The target was translin from Paramecium.

Target sequence: MFRTNIQDLSYLLKEKETRYTFRKLEKKDVYNTQRLMINAFLSHNPVIQLLQAKEQDIKVLQSIEIFDRIIQENLSFGAFEEGKLVSACLTCDLKTDMQDEGVQPTLVASEIIGIIDILLGKYVASKERDYKEVAYLNHLGTHTDYLRQSLAVVCAYLSIEECRRQGFKQLLTESWHQGTYSTFSKIFTNFDVIKEIHEIREQQVELISLVGQLN

Starting minibinder sequence: MSEEDLRIVKEEVKEAVSSFVEMFRNAVHAGEPAPYREVGGKLLPLGAVMVPVMQVERKMREKGIKFPPALLRELAEEAAIEGFEQYRKEEAQ

Co-folded model of the target and the binder:
Amino acid sequence: MFRTNIQDLSYLLKEKETRYTFRKLEKKDVYNTQRLMINAFLSHNPVIQLLQAKEQDIKVLQSIEIFDRIIQENLSFGAFEEGKLVSACLTCDLKTDMQDEGVQPTLVASEIIGIIDILLGKYVASKERDYKEVAYLNHLGTHTDYLRQSLAVVCAYLSIEECRRQGFKQLLTESWHQGTYSTFSKIFTNFDVIKEIHEIREQQVELISLVGQLN
Amino acid sequence: MSEEDLRIVKEEVKEAVSSFVEMFRNAVHAGEPAPYREVGGKLLPLGAVMVPVMQVERKMREKGIKFPPALLRELAEEAAIEGFEQYRKEEAQ
């Protein structure tokens, strides 16, 4: 059995707490979290830009109903500057329902779902899992004016430590670009990495899935 | 898993894939781009398997029907391959 170690990033948390407040997201944060994540996807995600996705296409993953379910599981964290949410990490049980019945998928939305399937589909299909076995870190986003300050790293670290405290055995996540991969490299000493290059809209896109052990 | 549960899942998969093919047809006829990727040696639109899988998973959860994820995916892949082979045949005429 191979054990993955999580780096002790308490020093980074203490450093960032001089300016930012980090806490669990709550139901009252759902709307602001949605706005943060939609704007981050549209502004900084090169695959979302390649697909020419609009906000309505992204809502297949990022509706209020979906985010409310995720946040209610108490595994998600945000960074705040004087009450303003500026970075967040959304994590839930892998078995959480990630669908909003009120949202009809567009073709672009179906492509986004298909990309997630490339990243995670084999892992999800490989065996039946119990609740609290695998945590799924499904969104990581930072406000444009707050990039490159390691806020996402701290939010993700806190989320992952909470998943460990609650007894989750593994963490699953995906990366659509190198920045997210770099974030997880600062948190885990090692993890299983699958990298695949896929042609999307006539461009070669590197898609990365990550599995970390939490025990 | 019961034979009745399997029958229900198979019917829901066929319906979900048919709905996806119709959505895809309408989008392409409206001029949207339609990228494909290889699944089981066949070209399928991105999302053609997973969107139906998600829809069926939700319905089975509501009905209390448990289903092995690998089997559901296999059924959805088979249905999607068949549905899009028929679609391409129809569009070539």

All structures and binding effects here were computed rather than measured, and may be mistaken.

## Step 1: positions 33 and 70

The binder received lysine in place of both Pro33 and Ala70. Pro33, in a loop, had rested against the target's Arg201, while Ala70, in helix 3, had grazed its Ala125. Basically, the pair pushed predicted binding upward, and this variant became the running best.

Lys33 made a backbone hydrogen bond to Arg201, and Lys70 found no lasting partner. The binder's Ala34 and Pro35 newly met the target's Leu107 and Ile200, respectively. Proline restricts the backbone, so its removal may have let the loop settle, though neither substitution was tested alone.

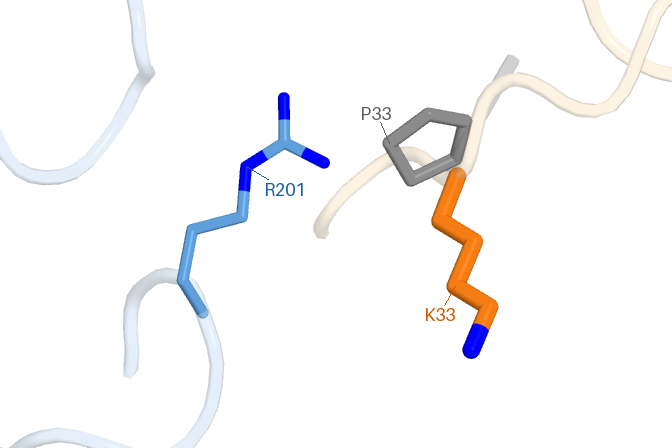
Lysine (orange) in place of Pro33 (gray), with the target's Arg201 (blue). Each close-up shows one of several predicted models, with close polar atoms joined by dashes; some don't hold up in repeat predictions, and the text doesn't count them.

## Step 2: positions 5, 50 and 53

Lysine went in place of Asp5 in helix 1, with glycine in place of Met50 and leucine in place of Val53 in helix 2. Only Met50 had held steady contacts, against the target's Ile113 and Asp117. With these substitutions, the computed affinity rose, giving a new running best.

Gly50 only skimmed those partners, Leu53 brushed Asp117, and Lys5 made no steady contact. The binder's Val51 reached the target's Pro105 and its Gln55 hydrogen-bonded to Gln104, although its Arg58 came near the target's like-charged Arg69. Shedding methionine's bulk perhaps let helix 2 reseat itself.

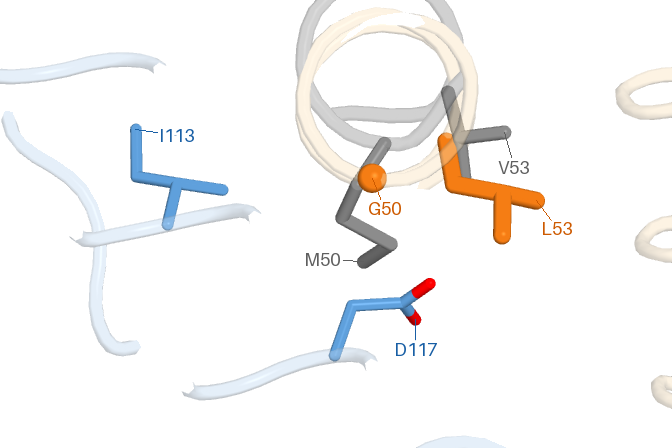
Glycine in place of Met50 and leucine in place of Val53, with the target's Ile113 and Asp117.

## Step 3: positions 19 and 54

This step put lysine in place of Ser19 and arginine in place of Met54. Ser19, in helix 1, had grazed the target's Gln104. Met54 had lain against Gln99 and Ile113, its backbone hydrogen-bonding to Gln99. Predicted binding afterwards was tentatively unchanged, and the running best stood.

Arg54 kept methionine's contacts, probably because its long aliphatic stem could pack similarly. Lys19 had no steady partner, and the binder's Gln55 lost its bond to Gln104.

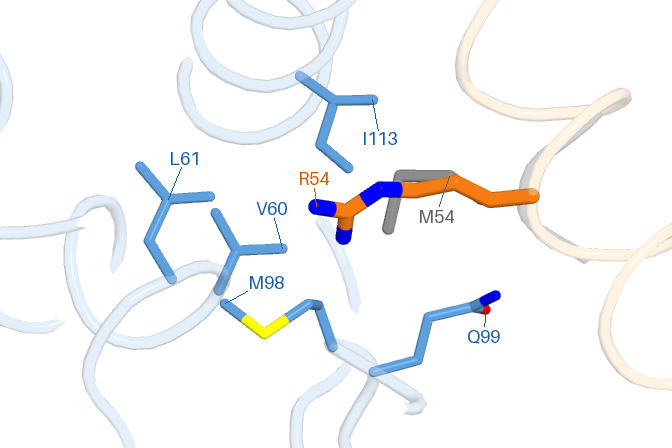
Arginine in place of Met54, with the target's Met98, Gln99 and Ile113.

## Step 4: positions 23 and 54

Arginine in place of Met54 was now paired with phenylalanine in place of Met23, a helix 1 residue resting on the target's Leu107. The variant, modelled against the target, showed essentially no change in affinity and was set aside.

Phe23 covered Thr106 as well as Leu107, and Arg54 added a hydrogen bond to the backbone of the target's Met98. The binder's Val51 and Gln55 lost Pro105 and Gln104, so gains and losses may have cancelled.

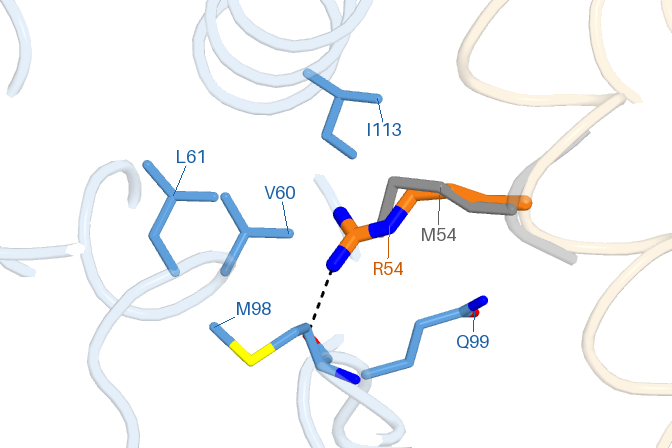
Arginine in place of Met54, with the target's Leu61, Met98, Gln99 and Ile113.

## Step 5: positions 46, 54 and 73

Lysine went in place of Leu46, and valine in place of both Met54 and Arg73. Leu46, in a loop, had touched the target's Glu111 and Ile115, and Met54 its Gln99 and Ile113. Arg73, in helix 3, had formed a salt bridge with Asp117 while lying across Gly121 and Ala125. Swapping these in left a far weaker predicted binder, which was discarded.

No reliable bound arrangement emerged. Possible causes included a charge beside hydrophobic Ile115, shorter reach at position 54 and the loss of arginine's charge at 73.

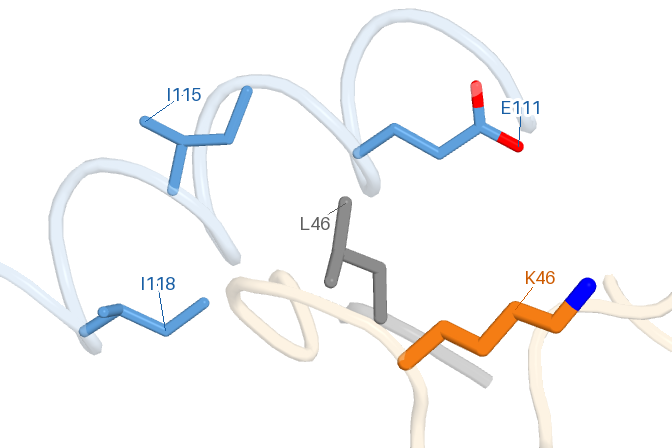
Lysine in place of Leu46, laid onto the earlier design's pose, with the target's Glu111, Ile115 and Ile118.

## Step 6: positions 70 and 73

Phenylalanine went in place of both Lys70, which had just reached the target's Ala125, and Arg73, the partner of its Asp117. Basically, this pushed predicted binding sharply downward, and the running best stayed.

Phe70 still grazed Ala125 and Phe73 still covered Gly121 and Ala125, but the salt bridge was gone. Packing alone apparently could not replace that charge pair, although Phe70 may have contributed to the loss.

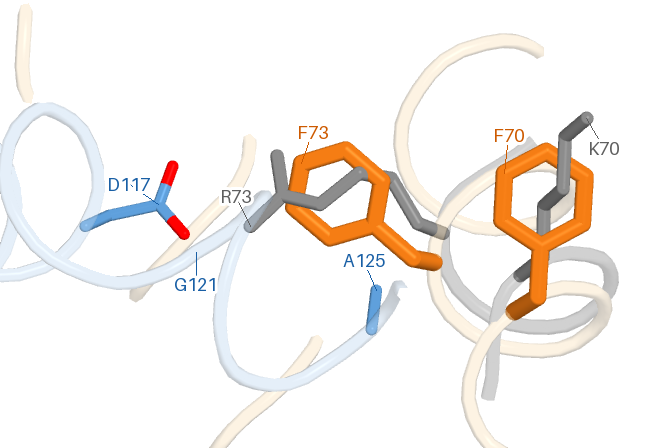
Phenylalanine in place of Lys70 and Arg73, with the target's Asp117, Gly121 and Ala125.

## Step 7: positions 53, 58 and 73

The substitutions were valine in place of Leu53, glutamate in place of Arg58 and lysine in place of Arg73. Leu53 had brushed the target's Asp117, and Arg73 had paired with it. Arg58, in helix 2, had salt-bridged Asp97, bonded to the Gln99 backbone and packed against Gln99 and Glu101, near the target's Arg69. With these changes, the predicted affinity fell steeply, and none was kept.

The model could not place this binder convincingly. Glu58 would have faced the acidic Asp97 and Glu101, a plausible source of repulsion. Lys73 preserved the charge but may have lacked arginine's reach and hydrogen-bonding geometry.

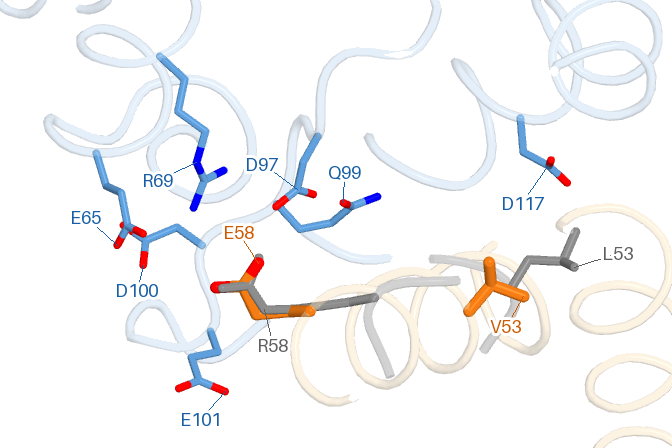
Glutamate in place of Arg58 and valine in place of Leu53, with the target's Asp97, Glu101 and Asp117.

## Step 8: positions 46 and 73

Arginine went in place of Leu46, which had lain against the target's Glu111 and Ile115, and tyrosine in place of Arg73, which had bridged to Asp117. Predicted binding afterwards was greatly reduced, so the running best remained.

The binding mode was uncertain. Tyrosine could not supply a positive charge, and arginine may have suited Ile115 poorly. As in step 5, the two positions' effects could not be separated.

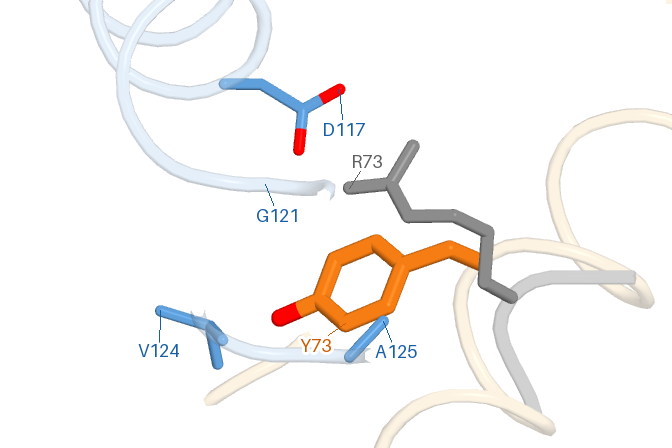
Tyrosine in place of Arg73, laid onto the earlier design's pose, with the target's Asp117, Gly121 and Ala125.

## Step 9: positions 27, 33 and 73

This step put glycine in place of Ala27, methionine in place of Lys33 and glutamate in place of Arg73. These residues had respectively packed against the target's Leu107, made a backbone bond to Arg201 and salt-bridged Asp117. The variant, assessed against the target, showed a large loss in predicted affinity and was dropped.

No trustworthy complex was obtained. Glu73 probably turned attraction to Asp117 into repulsion, while Gly27 removed a methyl group beside Leu107 and may have loosened helix 1.

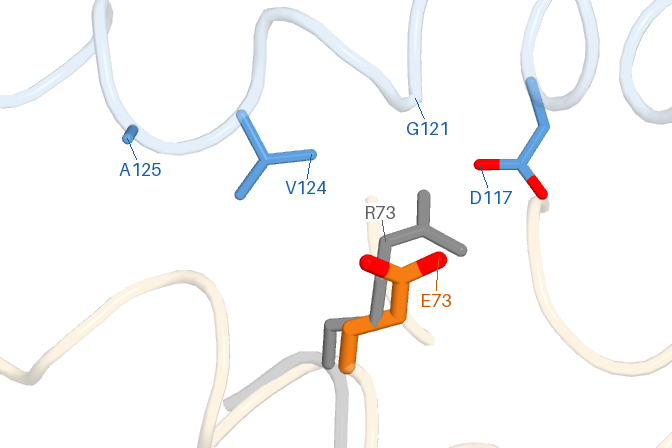
Glutamate in place of Arg73, with the target's Asp117, Gly121 and Ala125.

## Step 10: positions 35, 54 and 58

Threonine went in place of Pro35, arginine in place of Met54 and histidine in place of Arg58. Pro35, in a loop, had touched the target's Glu111 and Arg201, Met54 its Gln99 and Ile113, and Arg58 its Asp97, Gln99 and Glu101. Swapping these in produced a stronger predicted binder, the new running best.

Thr35 hydrogen-bonded to Arg201 and, through its backbone, to Glu111, and it packed against Ile200. His58 hydrogen-bonded to Asp97, Glu101 and the Gln99 backbone, without the unfavorable approach to the target's Arg69. Arg54 retained only Ile113. Elsewhere, the binder's Leu46 met Gly114 and its Gln55 engaged Gln99 and the Val103 backbone, while Lys33 lost its bond to Arg201. Since Arg54 had brought no gain in earlier combinations, the new polar contacts at 35 and 58 seemed the likelier explanation.

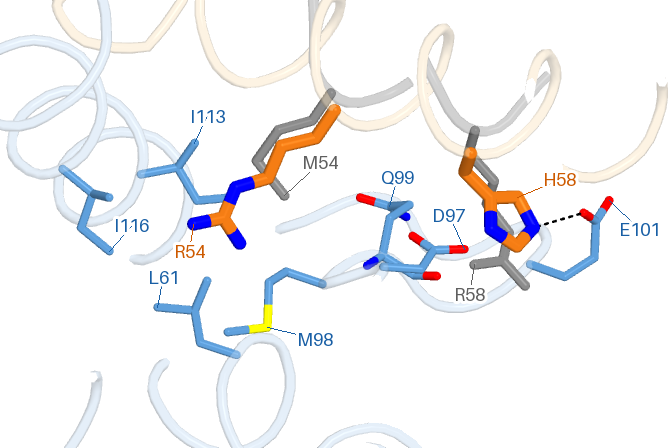
Histidine in place of Arg58 and arginine in place of Met54, with the target's Asp97, Gln99, Glu101 and Ile113.

## Step 11: positions 35 and 69

Serine went in place of Thr35, which had engaged the target's Glu111, Ile200 and Arg201, and valine in place of Pro69, which had rested on Ala125 and Glu128 from helix 3. Basically, this moved predicted binding nowhere, and the running best held.

Ser35 lost Ile200 but still bonded to Glu111 and Arg201, suggesting that either small hydroxyl residue could serve. Val69 kept proline's packing and added a backbone bond to Glu128, with no evident net benefit.

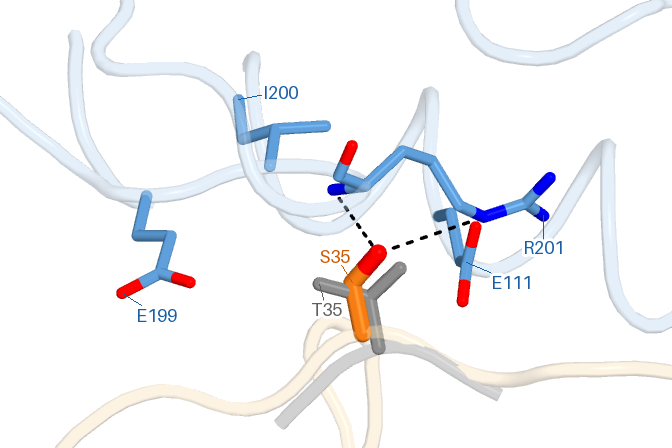
Serine in place of Thr35, with the target's Glu111, Ile200 and Arg201.

## Step 12: positions 19, 37 and 49

Asparagine went in place of Ser19, tyrosine in place of Arg37 and isoleucine in place of Val49. Ser19 had grazed the target's Gln104, and Val49 its Asp117. Arg37, on a strand, had salt-bridged Asp117 and packed against Ile118. With these substitutions, the computed affinity stayed about where it was, as did the running best.

Asn19 and Ile49 remained marginal. Tyr37 kept Ile118 but gave up the salt bridge, which therefore seemed more dispensable than that of Arg73.

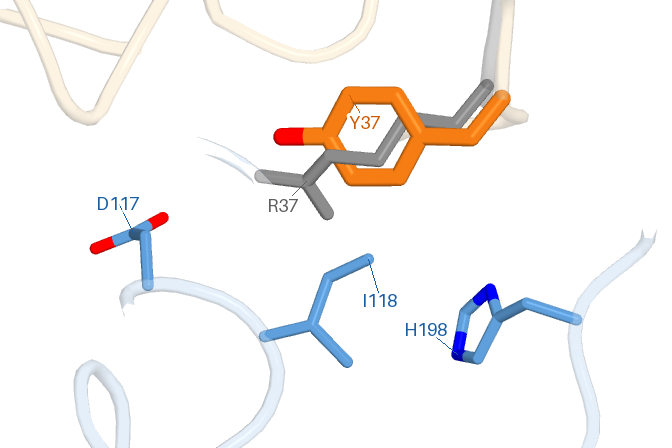
Tyrosine in place of Arg37, with the target's Asp117 and Ile118.

## Step 13: positions 19, 33 and 61

The binder received arginine in place of Ser19, histidine in place of Lys33 and alanine in place of Arg61. Ser19 had skimmed the target's Gln104, and Lys33 its Leu107, Glu111 and Arg201. Arg61, in helix 2, had salt-bridged Asp97 and bonded to the Lys95 backbone. Predicted binding afterwards was tentatively unchanged, and the variant was not adopted.

Arg19 stayed peripheral, His33 made a backbone bond to Arg201, and Ala61 lost steady contact. Either that bond compensated, or Arg61 had contributed little.

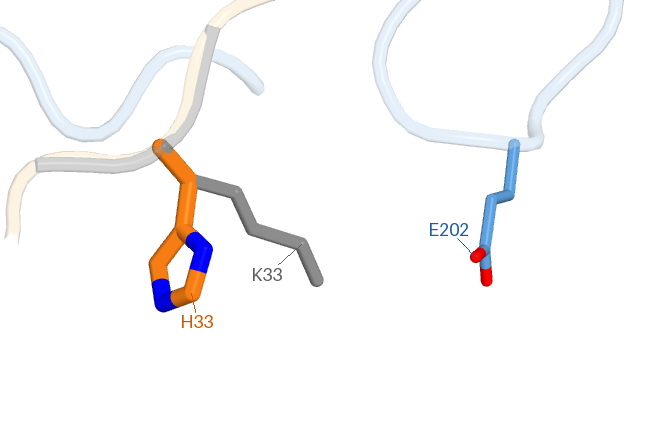
Histidine in place of Lys33, with the target's Glu202.

## Step 14: positions 62 and 70

Threonine went in place of Glu62, which had sat in helix 2 near the target's like-charged Glu101, and leucine in place of Lys70, which had brushed Ala125. The variant, modelled against the target, showed no real change in affinity and was not retained.

Thr62 had no steady partner, and Leu70 still only brushed Ala125. The repulsion removed had presumably been weak.

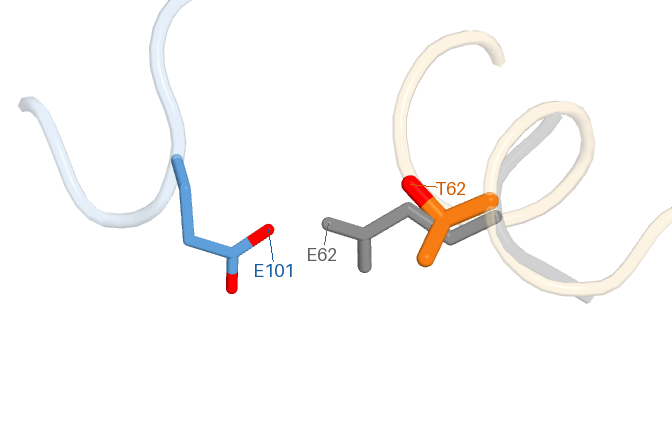
Threonine in place of Glu62, with the target's Glu101.

## Step 15: positions 46 and 54

Valine went in place of Leu46, which had covered the target's Glu111, Gly114 and Ile115, and lysine in place of Arg54, which had leaned on Ile113. Swapping these in left a roughly equal predicted binder, so the running best continued.

Val46 lost only Ile115, and Lys54 shifted to the target's Met98, packing against it and bonding to its backbone. The binder's Lys33 regained its Arg201 bond, while Gln55 left Gln99. Both substitutions preserved side-chain character, which probably explained the tolerance.

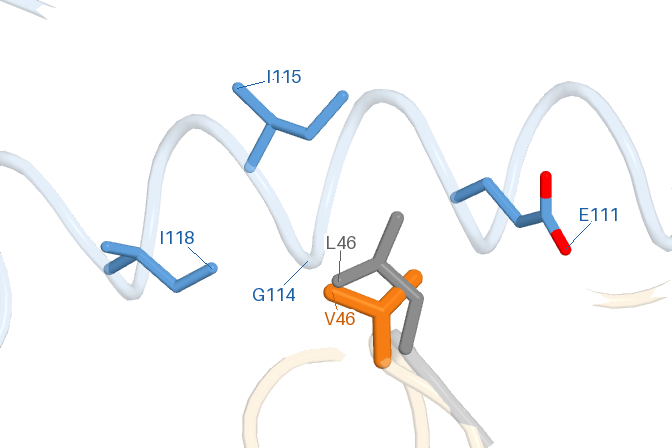
Valine in place of Leu46, with the target's Glu111, Gly114 and Ile115.

## Step 16: positions 20, 32 and 55

Leucine went in place of Phe20, valine in place of Glu32 and arginine in place of Gln55. Phe20, in helix 1, had packed against the target's Ser110, and Glu32, in a loop, against Leu107. Gln55 had touched Gln99 and bonded to the Val103 backbone. Basically, these changes drove predicted binding far downward, and they were rejected.

No dependable placement was found. Losing the aromatic ring may have disturbed packing, or the longer Arg55 may have crowded the target's loop, but the cause remained unresolved.

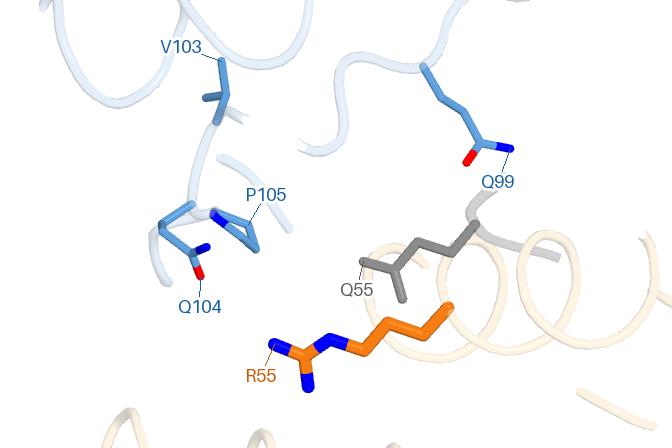
Arginine in place of Gln55, with the target's Gln99, Val103, Gln104 and Pro105.

## What the target wanted

The best design overall came from step 10 and carried the substitutions of steps 1, 2 and 10. It was predicted to bind far better than the start, with a confidently modelled interface.

Final sequence: MSEEKLRIVKEEVKEAVSSFVEMFRNAVHAGEKATYREVGGKLLPLGAVGVPLRQVEHKMREKGIKFPPKLLRELAEEAAIEGFEQYRKEEAQ

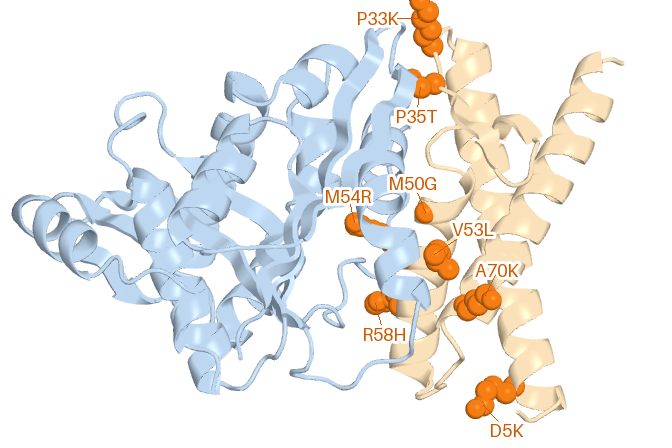
The final complex, with the target pale blue, the binder pale orange and side chains differing from the start as orange spheres.

The predictions favored keeping the binder's Arg73 opposite the target's Asp117. Every variant lacking it fared far worse, although each carried other substitutions. They also favored designs with a small hydroxyl residue at binder position 35, beside the target's Glu111 and Arg201, and with histidine at 58 and glutamine at 55 hydrogen-bonding to the target's loop from Asp97 to Val103.

Packing in the favored design came from the binder's Phe20 and Val51 against the target's Ser110, and from Met23, Phe24, Ala27, Glu32 and Ala34 around its Leu107. Position 46 accepted leucine or valine, and 54 a long, flexible side chain. Positions 19, 37, 61, 62 and 69 appeared forgiving.

The predictions argued against replacing Arg73 and, less certainly, against an acid at 58, a positive charge at 46, or changing Phe20, Glu32 and Gln55 together.